Substitutions in a minibinder against an Actinoplanes I36 peptidase inhibitor

The target was a peptidase inhibitor family I36 protein from Actinoplanes: MGRRAVAVVALVFLVPAAPVHDPFGGGEVANHSPWYVRISHFPAETWLRPYELSAQFPPFRDTDAFEAPANCVTTAVTWIGPITRGPFRYDRLGQDSLWVPIANTQAVDVIAMSC

The starting binder was an 82-residue minibinder: QKATFKIKPGSIIEAIYEDGSKKEANLEEEKLAYVKKQGLDPKKDKAQIARFIFRQVMIFAKLNGADPVYAAEQVQALLAKQ

Backbone model:
Amino acid sequence: MGRRAVAVVALVFLVPAAPVHDPFGGGEVANHSPWYVRISHFPAETWLRPYELSAQFPPFRDTDAFEAPANCVTTAVTWIGPITRGPFRYDRLGQDSLWVPIANTQAVDVIAMSC
Amino acid sequence: QKATFKIKPGSIIEAIYEDGSKKEANLEEEKLAYVKKQGLDPKKDKAQIARFIFRQVMIFAKLNGADPVYAAEQVQALLAKQ
Repeated sequence: MGRRAVAVVALVFLVPAAPVHDPFGGGEVANHSPWYVRISHFPAETWLRPYELSAQFPPFRDTDAFEAPANCVTTAVTWIGPITRGPFRYDRLGQDSLWVPIANTQAVDVIAMSC
Repeated sequence: QKATFKIKPGSIIEAIYEDGSKKEANLEEEKLAYVKKQGLDPKKDKAQIARFIFRQVMIFAKLNGADPVYAAEQVQALLAKQ
């Protein structure tokens, strides 16, 4: 007897982002992984829950870095305006964590984390 | 339940399951609704629209158990054509 796919709970695909036109998208991080993602806006740090955006938290609308945790492989894509690059793989298996800097012209979507 | 992810012409995204069944979504319809609801200008708000499309594909991939890295690569290829 096969198992039916369980409806995964309500991802609000409509996060009605504040209507801010940002041609650069600079300093923004979105967490599209099932893990918490640590971000910094020096000297402040916080964790983004799965599917949270840094822009939802005023101190982090301009985020300086995200963390690729020790012993995980973190995958992200970057944006400069409408142009995206990657995916980029941050392999920290057997290594300390890495703070990955975010340029003031970049936005980042963390799309996967395997621990 | 795991699925293979594919983006078809006309911005149709598919999840194809091992038994051959498929689920589809129309990204163009989602995009137009978003642009209208948010009052966006397709010429000035290209970045916001592109990120919306990307995030919708990522949500669709998650809901259908598709590989997120592969889905990201496919939607990046779609966006590069626009």

All structures and binding effects described here were predicted by a model, and experiments might show something different.

Were the binder to take on L63->K, the predicted result would be weaker binding. L63, on helix 2, only grazed target L11, and the lysine found no lasting partner. Elsewhere, binder R55 lost its salt bridge to target D109, while binder Q76 lost a hydrogen bond to the backbone of target R85 and gained contact with target V77. The cost may therefore have been indirect. The starting design remained the template, the design on which the next mutant was built.

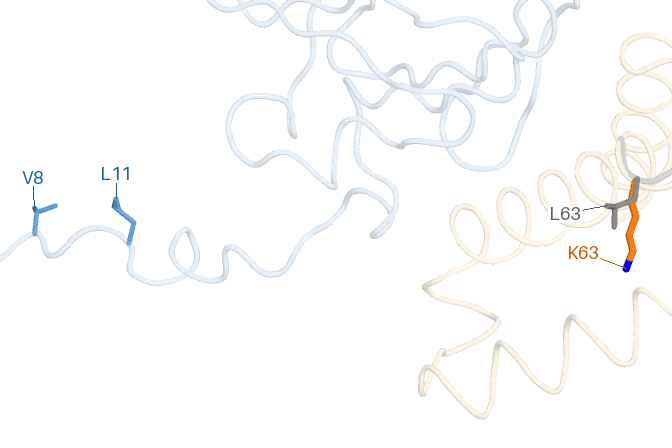
L63->K near target V8 and L11, with the old side chain in gray, the new one in orange and target residues in blue. Dashes in these pictures mark polar contacts in a single prediction; the text follows the consensus of the predictions, so the two can differ.

Modeling suggested that, upon A50->S + R55->G + K62->M, the binder gained affinity. On helix 2, S50 kept contact with target W79 but not P82, G55 gave up the salt bridge to target D109, and M62 lay against target Y51 without the lysine's hydrogen bond. Binder M58 now reached target H32, and binder I59 reached target Y51. Added nonpolar packing may have outweighed the lost polar bonds, though no single substitution could be credited. This mutant became the template.

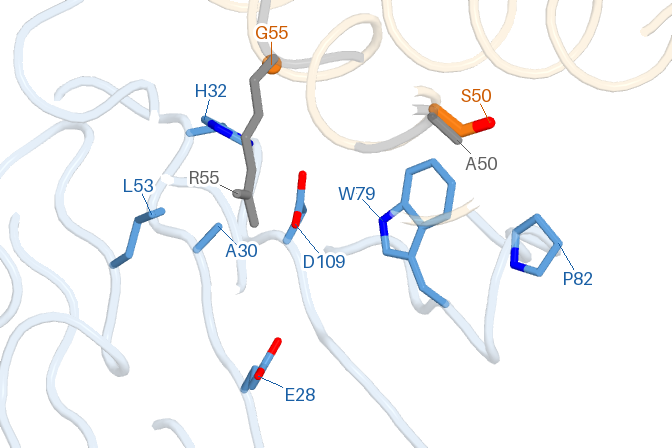
R55->G and A50->S among target H32, W79, P82 and D109.

Of the template and the M58->L mutant, the better predicted binder was the template, by far. Leucine touched target H32 and I111 as methionine had, but the binder shifted, parting its A47 from target G81 and its L79 from target W79. The shorter, branched side chain perhaps could not fit here without moving helix 2.

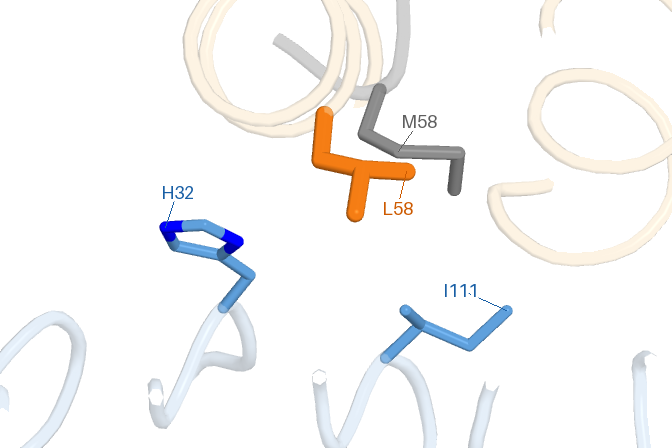
M58->L beside target H32 and I111.

The binder was next modified through Q76->H, and its computed affinity fell steeply. From helix 3, glutamine had both rested against target T84 and hydrogen-bonded to it. The mutant could not be placed reliably on the target, possibly because a rigid ring could not reproduce the reach of the flexible amide.

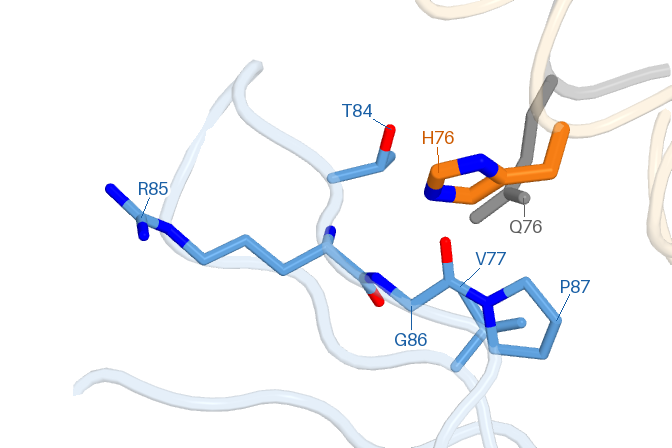
Q76->H with target V77 and T84 through P87.

Against the template, the P68->E mutant lost heavily on predicted affinity. P68, in helix 3, had only brushed target I111 and A112, and the mutant had no dependable bound structure. Such light contacts did not explain the loss, although proline may have shaped the helix, or a charge may have been unwelcome beside these nonpolar residues.

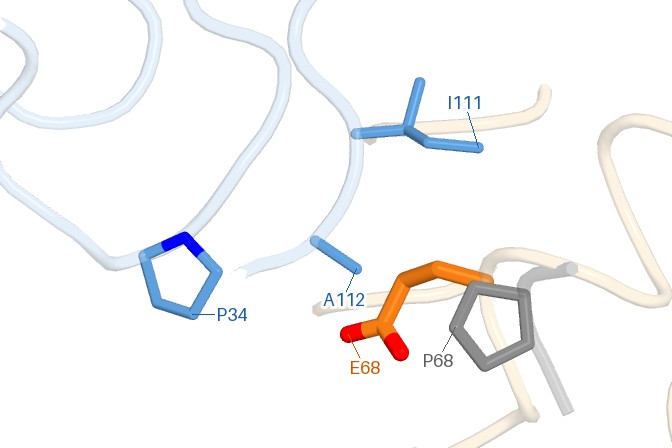
P68->E near target P34, I111 and A112.

Were the template to take on E30->K, the expected result would be improved binding. Neither side chain at this helix 1 position made a steady contact with the target. However, binder R51 gained a salt bridge to target D109 and a hydrogen bond to the backbone of target V108, and binder Q76 recovered its bond to the backbone of target R85. The charge reversal seemed to act indirectly, by a route the contacts did not reveal. K30 was carried forward in the new template.

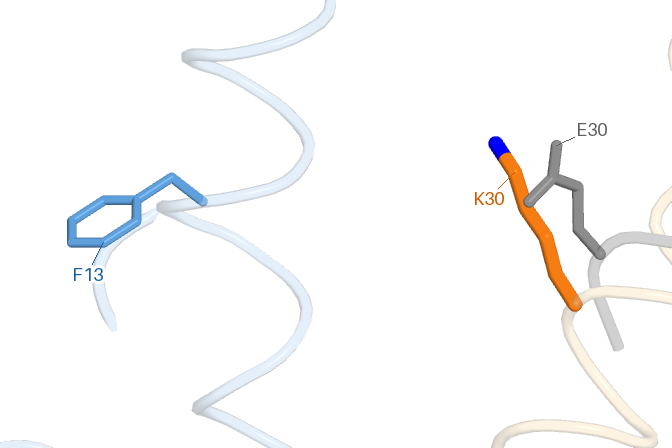
E30->K shown with target F13.

Upon Q48->R, modeling suggested, the binder lost much of its affinity. Arginine at this helix 2 position still lay against target F24, but binder R51 left F24 and met target A107, and binder Q76 lost its bond to target R85. A second long, positive side chain one turn from R51 may have displaced it.

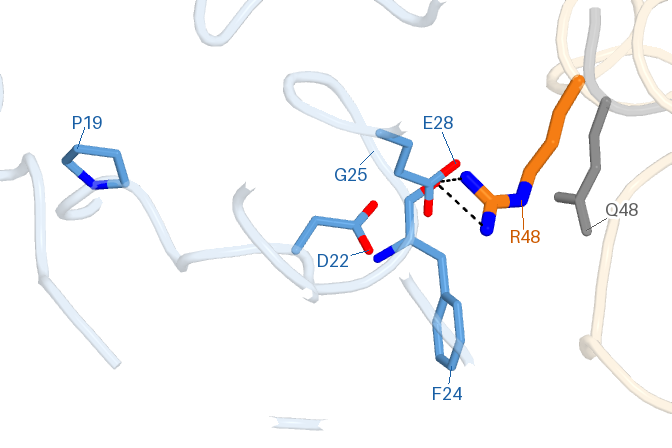
Q48->R among target D22, F24 and E28.

Between the template and the A47->G + F54->H + E73->Q mutant, the predictions strongly preferred the template. Binder A47 had touched target F24, G81 and P82, binder F54 had nestled among target V77, W79, D109 and I111, and binder E73 had met target P87. No trustworthy complex emerged. A polar histidine in that largely hydrophobic patch was a plausible cause, but its effect could not be separated from the others.

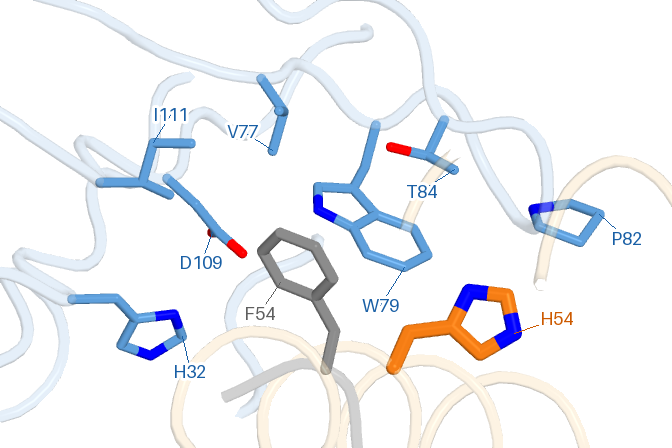
F54->H, overlaid on the template's pose, with target V77, W79, D109 and I111.

When the binder was modified through A47->E, its predicted affinity dropped sharply. Glutamate kept target G81 and P82 but lost F24, while binder S50 left target W79 and binder R51 left target F24. New contacts from farther along helix 2 to target V8, V9 and V12 did not compensate. This spot against the target's loops probably suited a small, uncharged residue.

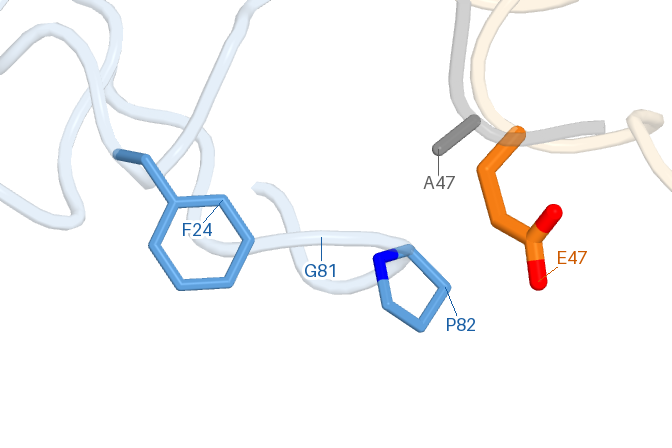
A47->E beside target F24, G81 and P82.

Set against the template, Q48->N + R51->H + P68->Y lost by a wide margin on modeled affinity. Binder Q48 and R51 had shared target F24, R51 had also engaged target W79, V108 and D109, and binder P68 had lain at the fringe of the interface. The mutant's placement was uncertain, so the loss could not be traced to any one substitution.

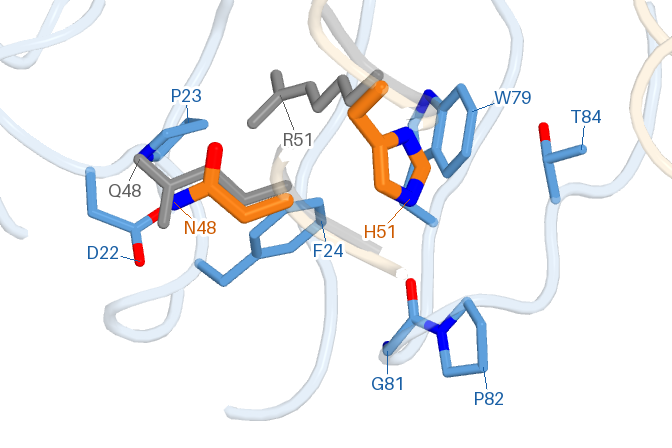
R51->H and Q48->N, overlaid on the template's pose, near target P23, F24 and W79.

Were the binder to adopt Q38->G + M62->L + E73->Y, a large loss of binding would be expected. Q38, on helix 1, had hydrogen-bonded to the backbone of target P19 and V20, while binder M62 and E73 had leaned on target Y51 and P87, respectively. Glycine had no side chain to make those bonds, but with three changes and no reliable complex, the cause stayed open.

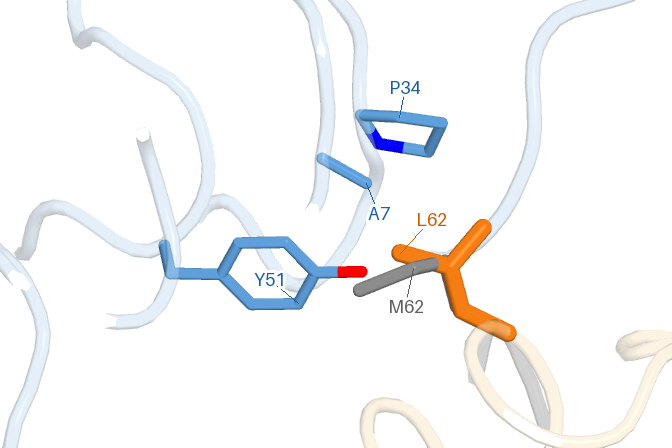
M62->L near target A7, P34 and Y51.

Modeling indicated that, upon R51->A, the binder lost a great deal of affinity. Alanine touched only target H21, forfeiting the packing against target F24 and W79, the hydrogen bond to V108 and the salt bridge to D109. Arginine apparently did two jobs, covering aromatic rings with its length and meeting polar partners with its charged tip.

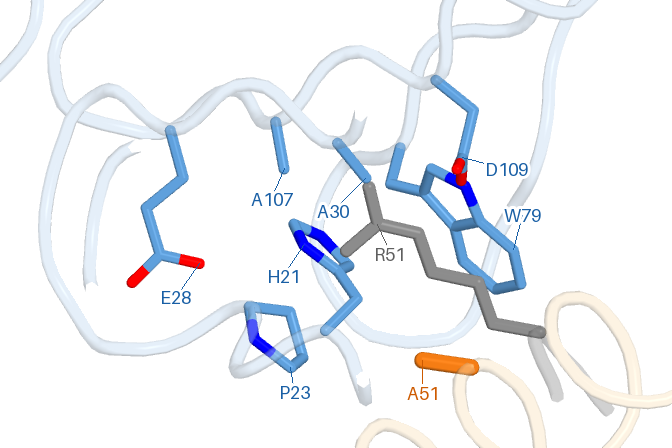
R51->A with target H21, W79, A107 and D109.

Of the template and the M58->Q mutant, the template was computed to be much the better binder. Methionine had spanned target H32 and I111, whereas glutamine yielded no credible binding position. Since glutamine is similar in size and the nonpolar leucine had also fared badly, the site seemed to need both flexibility and hydrophobicity.

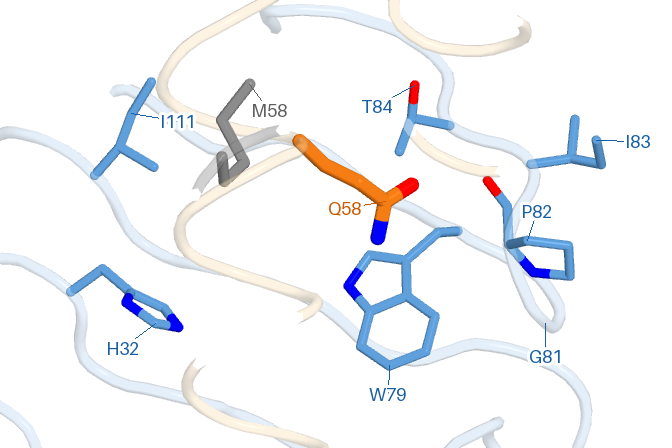
M58->Q shown with target H32, W79 and I111.

The binder was then modified through V69->I, and its predicted affinity rose. On helix 3, isoleucine kept valine's contacts with target T75 and P87 and added target A112. One extra methylene group probably filled spare room while preserving the beta-branched shape. This mutant became the template.

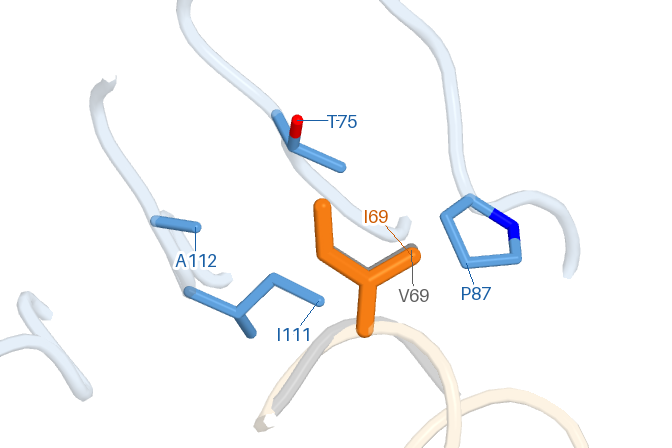
V69->I among target T75, P87, I111 and A112.

Against this template, R51->H + F54->M + I69->M lost badly on computed affinity and had no well-defined bound arrangement. The substitutions removed the binder's salt-bridging arginine, its aromatic ring beside target W79 and its branched contact with target T75, P87 and A112. Any of them could have contributed.

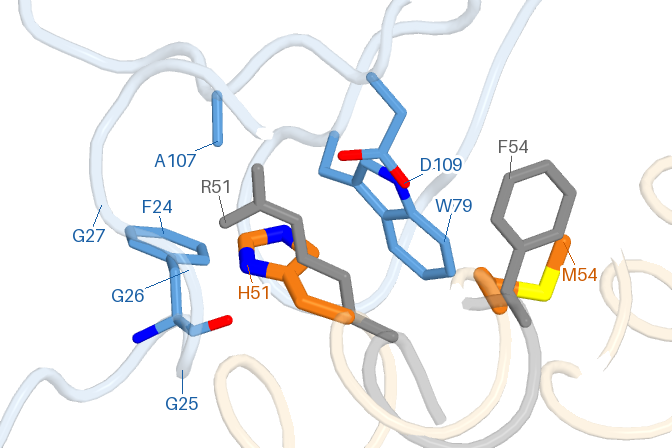
R51->H and F54->M, overlaid on the template's pose, near target F24, W79 and D109.

Were the binder to take on R51->M, the predicted result would be far weaker binding. The model could not settle the mutant on the target. Methionine offered a long side chain for target F24 and W79, but could not replace arginine's bonds to target D109 and V108, which suggested that packing alone was insufficient here.

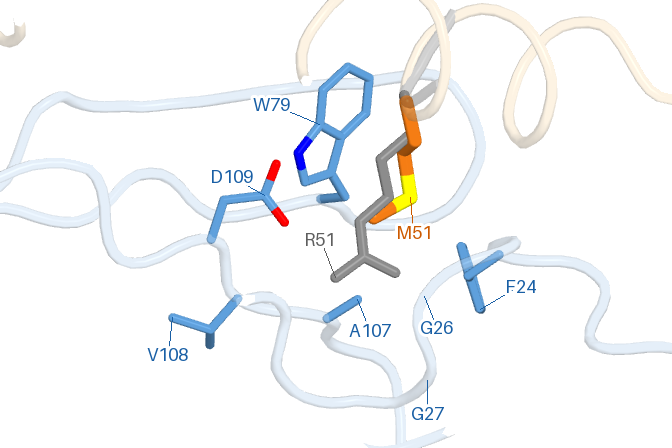
R51->M, overlaid on the template's pose, with target F24, W79, V108 and D109.

Modeling suggested that, upon F54->I, the binder's affinity declined greatly. Phenylalanine had covered target V77, W79, D109 and I111, and no convincing complex formed with isoleucine. Hydrophobicity alone seemed inadequate, and the broad, flat ring was probably needed to span these strands.

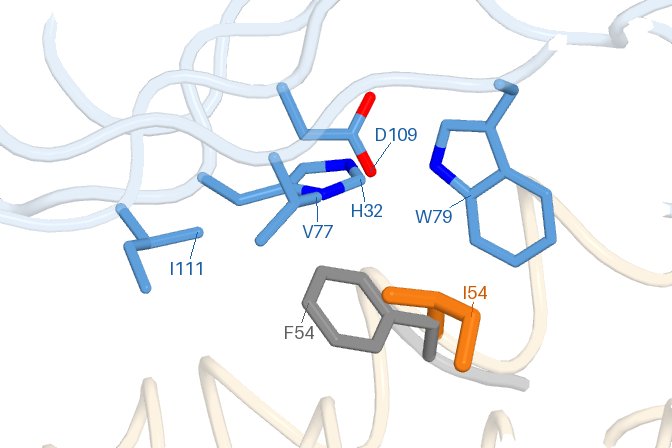
F54->I, overlaid on the template's pose, with target V77, W79, D109 and I111.

The best design overall carried E30->K + A50->S + R55->G + K62->M + V69->I. It was predicted to bind far better than the starting design, with a confidently modeled interface.

Its sequence was: QKATFKIKPGSIIEAIYEDGSKKEANLEEKKLAYVKKQGLDPKKDKAQISRFIFGQVMIFAMLNGADPIYAAEQVQALLAKQ

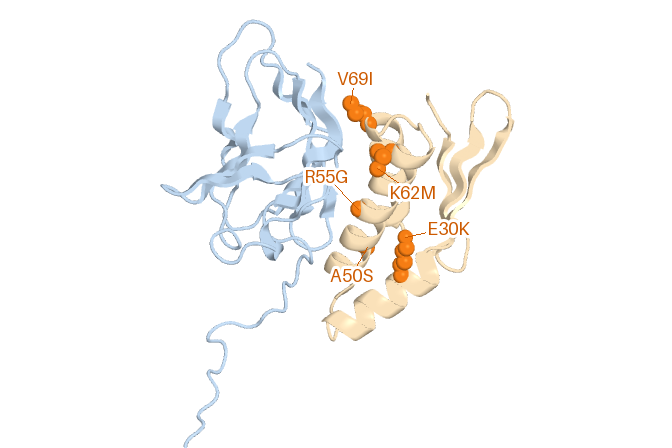
The final complex, with the target in pale blue, the binder in pale orange and the side chains that differ from the start as orange spheres.

For this target, the predictions favored a binder that laid helices 2 and 3 across the strands around target W79 and I111 and the neighboring loops. On helix 2, they favored a small residue at 47 against target G81 and P82, arginine at 51 for target F24, W79, V108 and D109, phenylalanine at 54 over the strands, and flexible, nonpolar methionine at 58 between target H32 and I111. Binder I59 and M62 covered target Y51, although S50, G55 and M62 were supported only as a group. On helix 3, they favored isoleucine at 69 for target T75, P87 and A112, and glutamine at 76 for hydrogen bonds to target T84 and R85. Lysine at binder position 30 helped without a steady contact of its own.

The predictions argued against introducing glutamate at binder positions 47 or 68, arginine at 48 or lysine at 63, and against replacing binder R51, F54, M58 or Q76, even with side chains of seemingly similar character.